Substitutions in a minibinder against a bacterial histidine phosphatase family protein

Target, a bacterial histidine phosphatase family protein: MARVYLVRHGEPALTGVMLGQADVPLSAAGRAQSAALQLPDAPVYSSPLRRALETARIGGASSQPAIEAGFTEITYGEWDGLPWATIEARWPAIARAKLADWFGVTPPGGERWDCFRERVLAALERVSKPAVIVAHQAVNAVIAGGDSLSFIQSYCEVIEIEL

Starting binder: MSEEFLKLAGYRVLVEFIDDSKDITVDEIMKMSLEDLAKLFLKAVDKLQKKMGKKGKEVMIKFKNGEITDEEFLEKMFQLFLDIMN

The two are predicted to dock like this:
């Protein structure tokens, strides 16, 4: 059986928004969380987004993490990086629908959940095991065999799973 | 956020993070006042604290102490939900 260690990036510099693929760095708190990490002794794979890569580098220092593009966070398309007040003002009908059916509604230009899941699982097949995967809430939920709400991970929490 | 969106945001947080609320419907939430909706969150404080951490606890303490309004409380709870999703 193959082991993976799922690591969620530290706190991003921008919070309280639909972040998606908006490429923000870590906050000061996120850097401190990452500095306190003790990553397991296994090859490190990281999402290319700054918050994940910074987490891996600060927390893992002993070797350069390998970039795996398939572990990039889900995009919410035109909603990436926007606060909800802006979203509801610009797309009131879609915003209402999303709140009523979070997974069934794809924002304008966003990724469908099934397409996102497919690319994450394909990326998982490409990485050597055992592995440390530094990525995002939704990515790590897919790897763990759930969805982003059934698998909840704190910033810089390390969760070991057996595939 | 409008009152309608605050209620829908509250619905999203309740359904996802409070097991006892799985049977509550959007129609039921929309009939509630913001005050009554905020009270449902207070009844589930222990469950919400587990999901939302220290920041969630701070927001609930401020609300219990009257430091923020029902509207402010619901908006902050939804912002914390978004942070969990990121």
């Amino acid at each position: 059986m193959a082991r993976v260690y799922l690591v969620r990036h530290g706190e991003p510099a921008l919070t309280g928004v639909m972040l998606g693929q908006a490429d923000v760095p870590l906050s000061a708190a996120g850097r401190a969380q990452s500095a306190a990490l003790q990553l397991p002794d296994a090859p490190v794979y990281s999402s290319p987004l700054r918050r994940a890569l910074e987490t891996a580098r600060i927390g893992g220092a002993s070797s350069q993490p390998a970039i795996e593009a398939g572990f990039t966070e889900i995009t919410y398309g035109e909603w990436d990086g926007l606060p909800w007040a802006t979203i509801e003002a610009r797309w009131p009908a879609i915003a209402r629908a999303k709140l009523a059916d979070w997974f069934g509604v794809t924002p304008p230009g966003g990724e469908r959940w099934d397409c996102f899941r497919e690319r994450v699982l394909a990326a998982l097949e490409r990485v050597s095991k055992p592995a440390v995967i530094v990525a995002h809430q939704a990515v790590n939920a897919v790897i763990a065999g759930g969805d982003s709400l059934s698998f909840i991970q704190s910033y810089c929490e390390v969760i070991e799973i057996e595939l | 956020m409008s009152e309608e969106f605050l209620k829908l945001a509250g619905y999203r947080v309740l359904v996802e993070f409070i097991d006892d609320s799985k049977d509550i419907t959007v129609d039921e939430i929309m009939k509630m006042s913001l005050e009554d909706l905020a009270k449902l969150f207070l009844k589930a404080v222990d469950k919400l604290q587990k999901k939302m951490g220290k920041k969630g606890k701070e927001v609930m303490i401020k609300f219990k102490n009257g430091e923020i309004t029902d509207e402010e409380f619901l908006e902050k709870m939804f912002q914390l939900f978004l942070d969990i999703m990121n």

All structures, and all judgements of whether binding rose, fell or held steady, were computed rather than measured.

1. F5K with L82V was predicted to diminish binding relative to the starting design, the first reference. In binder helix 1, F5 had rested against target E88, P92, A95, R96 and L99. Lysine reached only E88, and the binder's first two residues lost their target contacts. In helix 5, V82 exchanged target G16 for M18 while keeping V17. A flexible, charged chain probably covered the broad patch at position 5 less well than a ring.

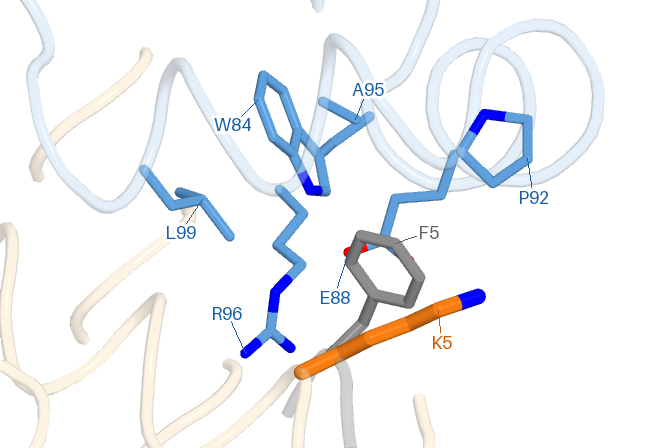
Binder F5K near target E88, P92, R96 and L99, with the old side chain gray, the new one orange and target residues blue. Throughout, dashed lines are the polar contacts of just the one model drawn; some don't hold up in repeat predictions, and the text doesn't count them.

2. The combination F5Y, L8I, M85F and N86D also diminished predicted binding. Binder Y5 gained a hydrogen bond to the target P92 backbone but lost L99, I8 kept leucine's partners, and F85 added target F103. At the binder's C-terminus, N86 had hydrogen-bonded to the backbones of target V17 and L19. Aspartate gave up those bonds and formed a salt bridge with target R51, but lay near the like-charged E73. Lacking an amide donor, it may have suited this site less well.

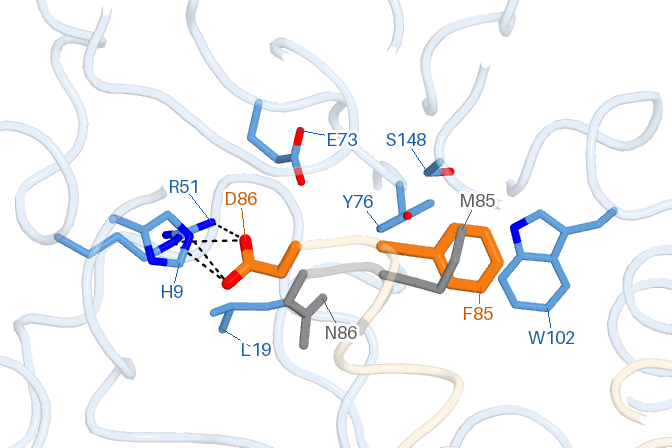
Binder N86D and M85F with target H9, L19, R51, E73 and W102.

3. F78Y, F81R, D83Y and I84D, all in helix 5, were predicted to diminish binding greatly. Binder Y78 lost the contacts of F78 with target W84 and L99, and R81 only grazed the surface where F81 had met target W102 and L149. Y83 lost its bond to target R8, while D84 formed a salt bridge with R8 but left I152. The new polar interactions apparently could not replace the lost hydrophobic packing.

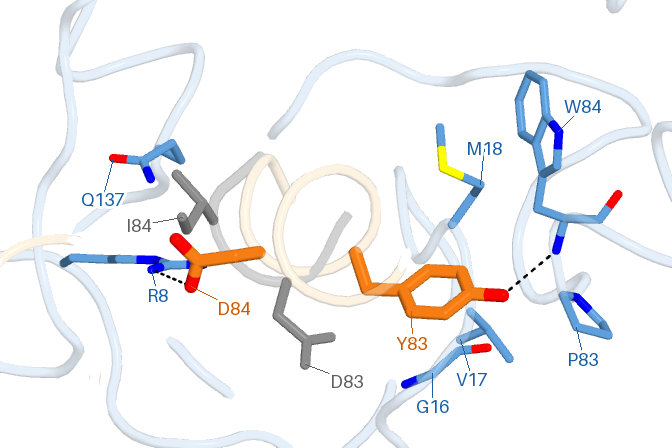
Binder D83Y and I84D with target R8, G16, V17, W84 and Q137.

4. V26I with I84V was predicted to boost binding. In binder helix 2, the longer I26 reached target A100, where valine had made no stable contact. V84 preserved both the backbone hydrogen bond to target R8 and the contact with I152, and binder L82 now touched target W102. The added nonpolar contacts offered a plausible explanation, though neither substitution was tested alone. This design became the reference.

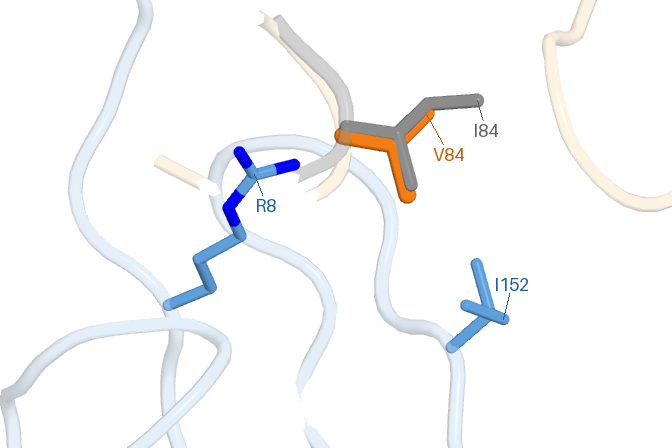
Binder I84V beside target R8 and I152.

5. The set F5W, L8F, E16I and L82P sharply diminished predicted binding. Binder W5 gained target W84 but lost P92, A95 and R96, F8 lost target L99, and the binder's first two residues disengaged. I16 still touched target L149, while P82 exchanged target W102 for G16. The larger rings may have fitted poorly, and proline, which lacks a backbone NH, may have strained helix 5.

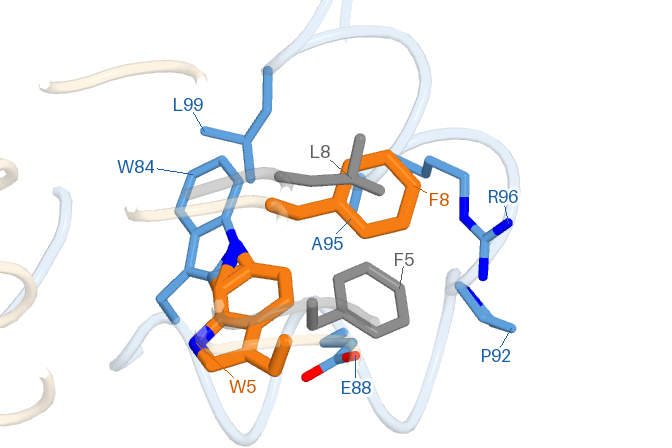
Binder F5W and L8F with target W84, E88, P92, R96 and L99.

6. L8F and N86Y together were predicted to diminish binding markedly. Binder F8 retained target R96 and L99. Y86 met target M18, Y76 and W102, but abandoned the hydrogen bonds that N86 had made with target H9, V17 and L19. Binder I26, K51 and F81 also lost contacts. The bulky ring probably could not take the small amide's place against the target loop.

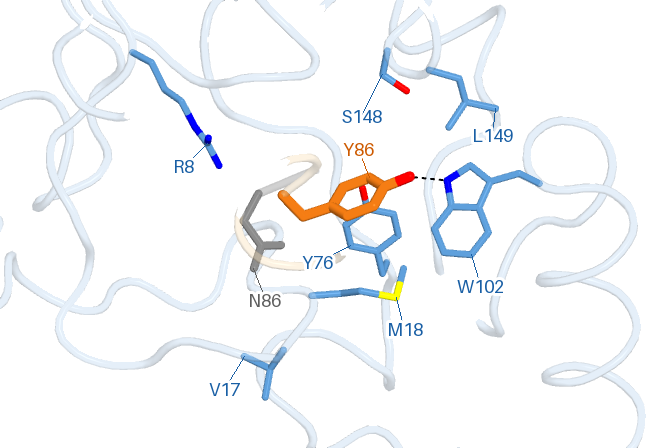
Binder N86Y among target V17, M18, Y76 and W102.

7. R12N with F78R greatly diminished predicted binding, and the complex could not be placed reliably enough to describe new contacts. In the reference, binder R12 had hydrogen-bonded to the backbones of target L99 and A100 while lying against L99 and W102, and binder F78 had covered target W84 and L99. Asparagine was probably too short to do both of arginine's jobs, and a charge at 78 would have faced a hydrophobic surface.

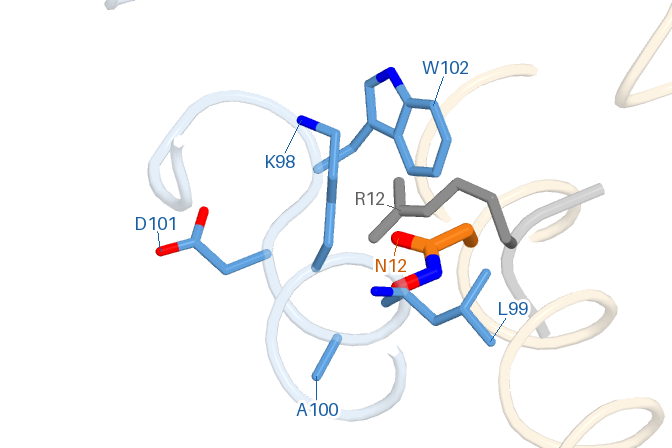
Binder R12N with target L99, A100 and W102.

8. A large drop in binding was predicted for S2N, L8V, E16R and M85L. Binder N2 lost the backbone hydrogen bond to target E88, and the shorter V8 kept target L99 but not R96. R16 still met target L149. L85 sat against target W102, S148 and L149, where methionine's contacts had been light in this reference. Binder I26, L82 and V84 each lost a contact, so the cost may have been spread across the interface.

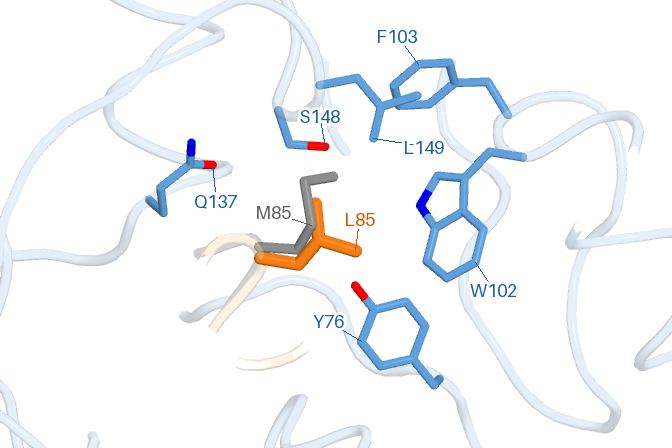
Binder M85L with target W102, F103, S148 and L149.

9. F5W, Y11M, V15D and F81M were together predicted to diminish binding severely. Binder W5 kept all of phenylalanine's partners, M11 brushed target L99 and A100 as tyrosine had, and M81 stayed on target W102. D15 brought a charge to the edge of target L149. Binder M1 and S2 lost target E88, and I26 lost A100, but these modest changes did not readily explain so large an effect.

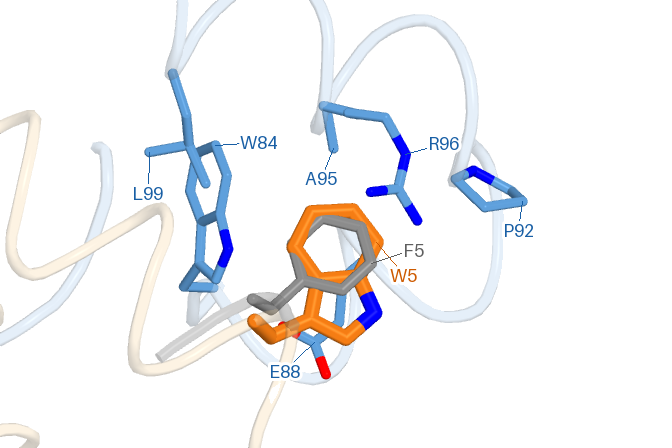
Binder F5W with target E88, P92, A95, R96 and L99.

10. E16S alone was predicted to boost binding. This helix 1 residue touched target L149 both before and after, so the contacts did not explain the gain. One possibility was that a small, neutral side chain sat more comfortably beside the leucine than a long, charged one. The design became the reference, retaining I26 and V84.

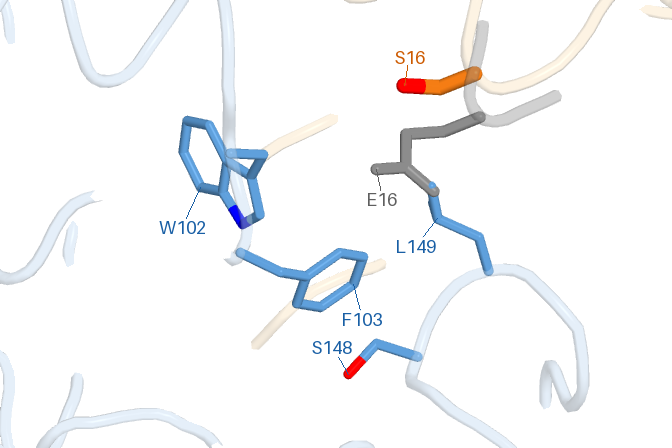
Binder E16S near target W102, F103, S148 and L149.

11. The substitutions F5Y, Y11S, I26L and F78H strongly diminished predicted binding. Binder Y5 again hydrogen-bonded to the target P92 backbone, but S11 and L26 made no lasting target contact, leaving A100 without either partner. H78 kept target W84 and lost L99. Thinner nonpolar coverage of target L99 and A100 was a likely contributor.

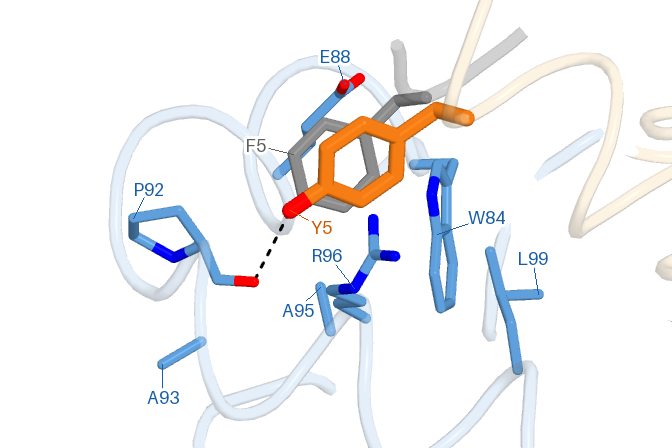
Binder F5Y with target E88, P92, A95, R96 and L99.

12. E4V, L8R, D83N and M85K were predicted to diminish binding substantially. Binder V4 lost the salt bridge to target R96, and R8 of the binder placed a positive charge beside that same arginine. N83 kept its bonds to target R8 and G16 but lost T15. K85 hydrogen-bonded to the backbones of target S148, L149 and F151, giving up methionine's packing, including that with W102 and F103. Charge repulsion and lost hydrophobic contact probably both mattered.

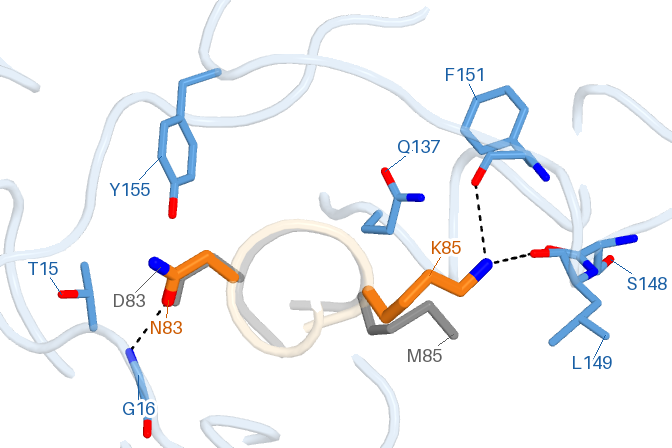
Binder M85K and D83N with target T15, G16, S148, L149 and F151.

13. Y11W, F17W, L37I and Q79E jointly boosted predicted binding. In binder helix 1, W11 settled against target A100, which tyrosine had only skimmed. W17 kept target I152 and added a hydrogen bond to the L149 backbone, something an indole NH can offer and phenylalanine cannot. Position 37 in helix 3 stayed clear of the target, and E79 touched target G16 as glutamine had. The tryptophans were the likeliest contributors, although neither was isolated. All four substitutions entered the reference.

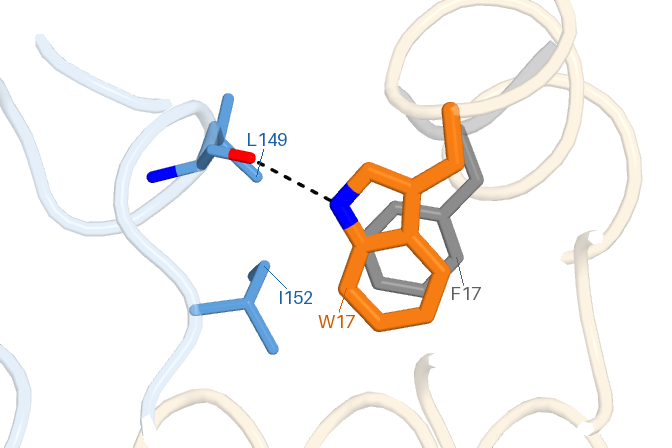
Binder F17W beside target L149 and I152.

14. Binding was predicted to diminish with E4I, L8N, W17F and K51F. Binder I4 could not form the salt bridge to target R96, and N8 also lost R96 while keeping L99. F17 touched target L149 and I152 without the hydrogen bond, and F51, like lysine, only grazed I152. Binder F5 also lost target L99. The result was consistent with useful roles for E4, L8 and W17 but did not separate them.

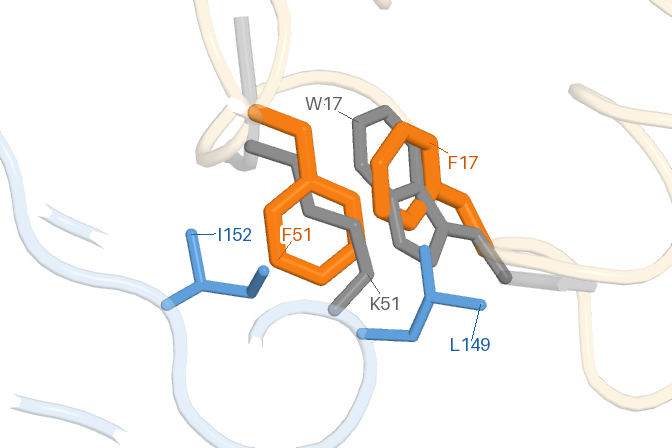
Binder W17F and K51F with target L149 and I152.

15. V13I left predicted binding essentially unchanged. Neither side chain at this helix 1 position made stable contact with the target, although the adjacent binder R12 lost its contact with target W102. The extra methylene appeared to be tolerated, but was not carried forward.

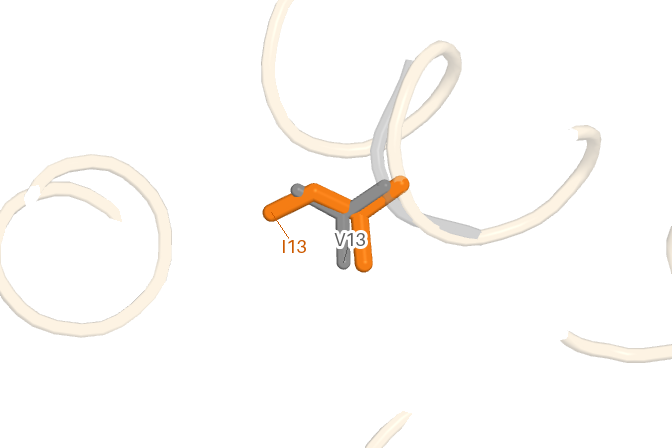
Binder V13I, with no target residue close enough to be drawn.

16. E79K with D83N was predicted to preserve binding. Binder K79 still touched target G16, and N83 kept all of aspartate's interactions with target R8, T15 and G16. The bond to R8 came from the binder's backbone, which may explain why the negative charge seemed dispensable. It also suggested that D83N had not driven the loss in trial 12. The reference was retained.

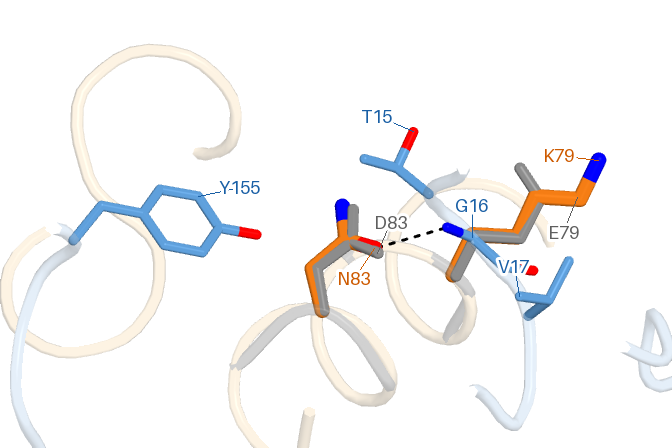
Binder D83N and E79K near target T15, G16 and V17.

17. L82W with M85F was predicted to diminish binding. Binder W82 kept target M18 and reached W84 and W102 but left V17, while F85 kept target S148 and L149 but lost W102. The nearby binder residues E79 and V84 lost target G16 and I152, respectively. Two larger rings may have crowded the end of helix 5.

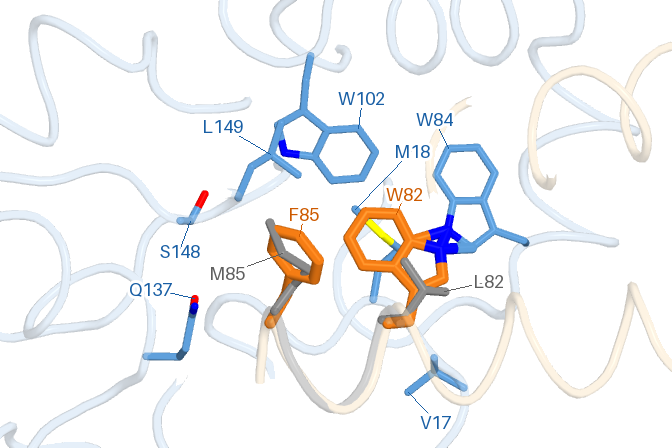
Binder M85F and L82W with target V17, M18, W84, W102 and L149.

18. R12W, S16M, F78R and E79K diminished predicted binding by a wide margin. Binder W12 met target L149 instead of L99, A100 and W102, losing arginine's hydrogen bonds. R78 lost target L99 and scarcely reached W84, while M16 and K79 kept their predecessors' partners. Binder W11 and I26 both left target A100. As in trial 7, replacing R12 and F78 together seemed to unseat the binder, and their separate contributions remained unresolved.

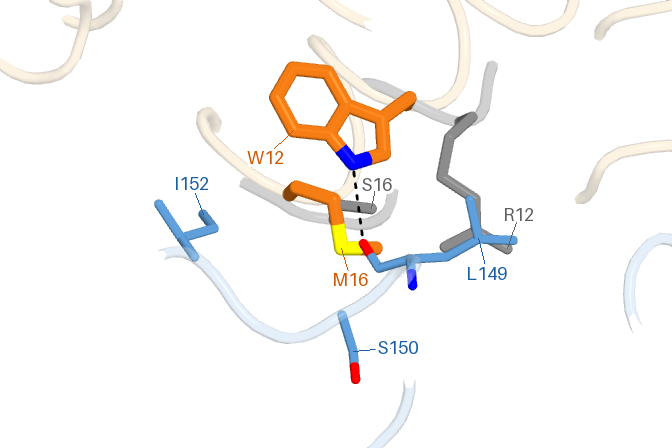
Binder R12W and S16M near target L149, S150 and I152, with the old binder superimposed on the new pose.

The best design was that of trial 13, carrying Y11W, E16S, F17W, V26I, L37I, Q79E and I84V. Its interface was modelled with confidence, and it was predicted to bind far better than the starting design.

Final binder: MSEEFLKLAGWRVLVSWIDDSKDITIDEIMKMSLEDIAKLFLKAVDKLQKKMGKKGKEVMIKFKNGEITDEEFLEKMFELFLDVMN

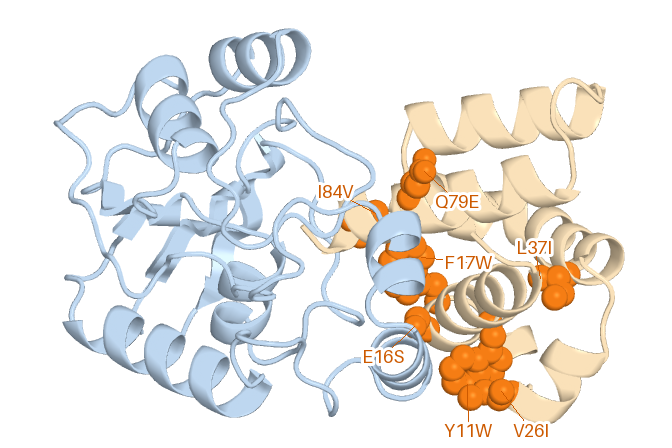
The whole final complex, with the target pale blue, the binder pale orange and the side chains that differ from the start shown as orange spheres.

The predictions favored an interface carried by binder helices 1 and 5 and the C-terminal residue, although most preferences were inferred from combined substitutions. On the helical target surface from E88 to A100, they favored phenylalanine at binder position 5, leucine at 8 and an acid at 4 to pair with target R96. Arginine at 12 supplied both nonpolar contact and hydrogen bonds to the target backbone, while tryptophan at 11 and isoleucine at 26 covered target A100. Beside target L149 and I152, the preferred residues were a small serine at 16, the only gain traced to a single substitution, and a hydrogen-bonding tryptophan at 17.

In helix 5, the predictions favored phenylalanines at 78 and 81 against target W84, L99, W102 and L149, with moderately sized nonpolar side chains at 82, 84 and 85 (leucine, valine and methionine). Asparagine at 86 suited the target loop backbone at V17 and L19, and binder positions 13, 79 and 83 tolerated some variation. The predictions argued against polar or charged replacements at 5, 78, 81, 84 and 85, a positive charge next to target R96, proline within helix 5, larger rings at 5, 8, 82, 85 and 86, and replacing R12 and F78 together. New hydrogen bonds or salt bridges did not improve predicted binding in designs that gave up much of their hydrophobic packing.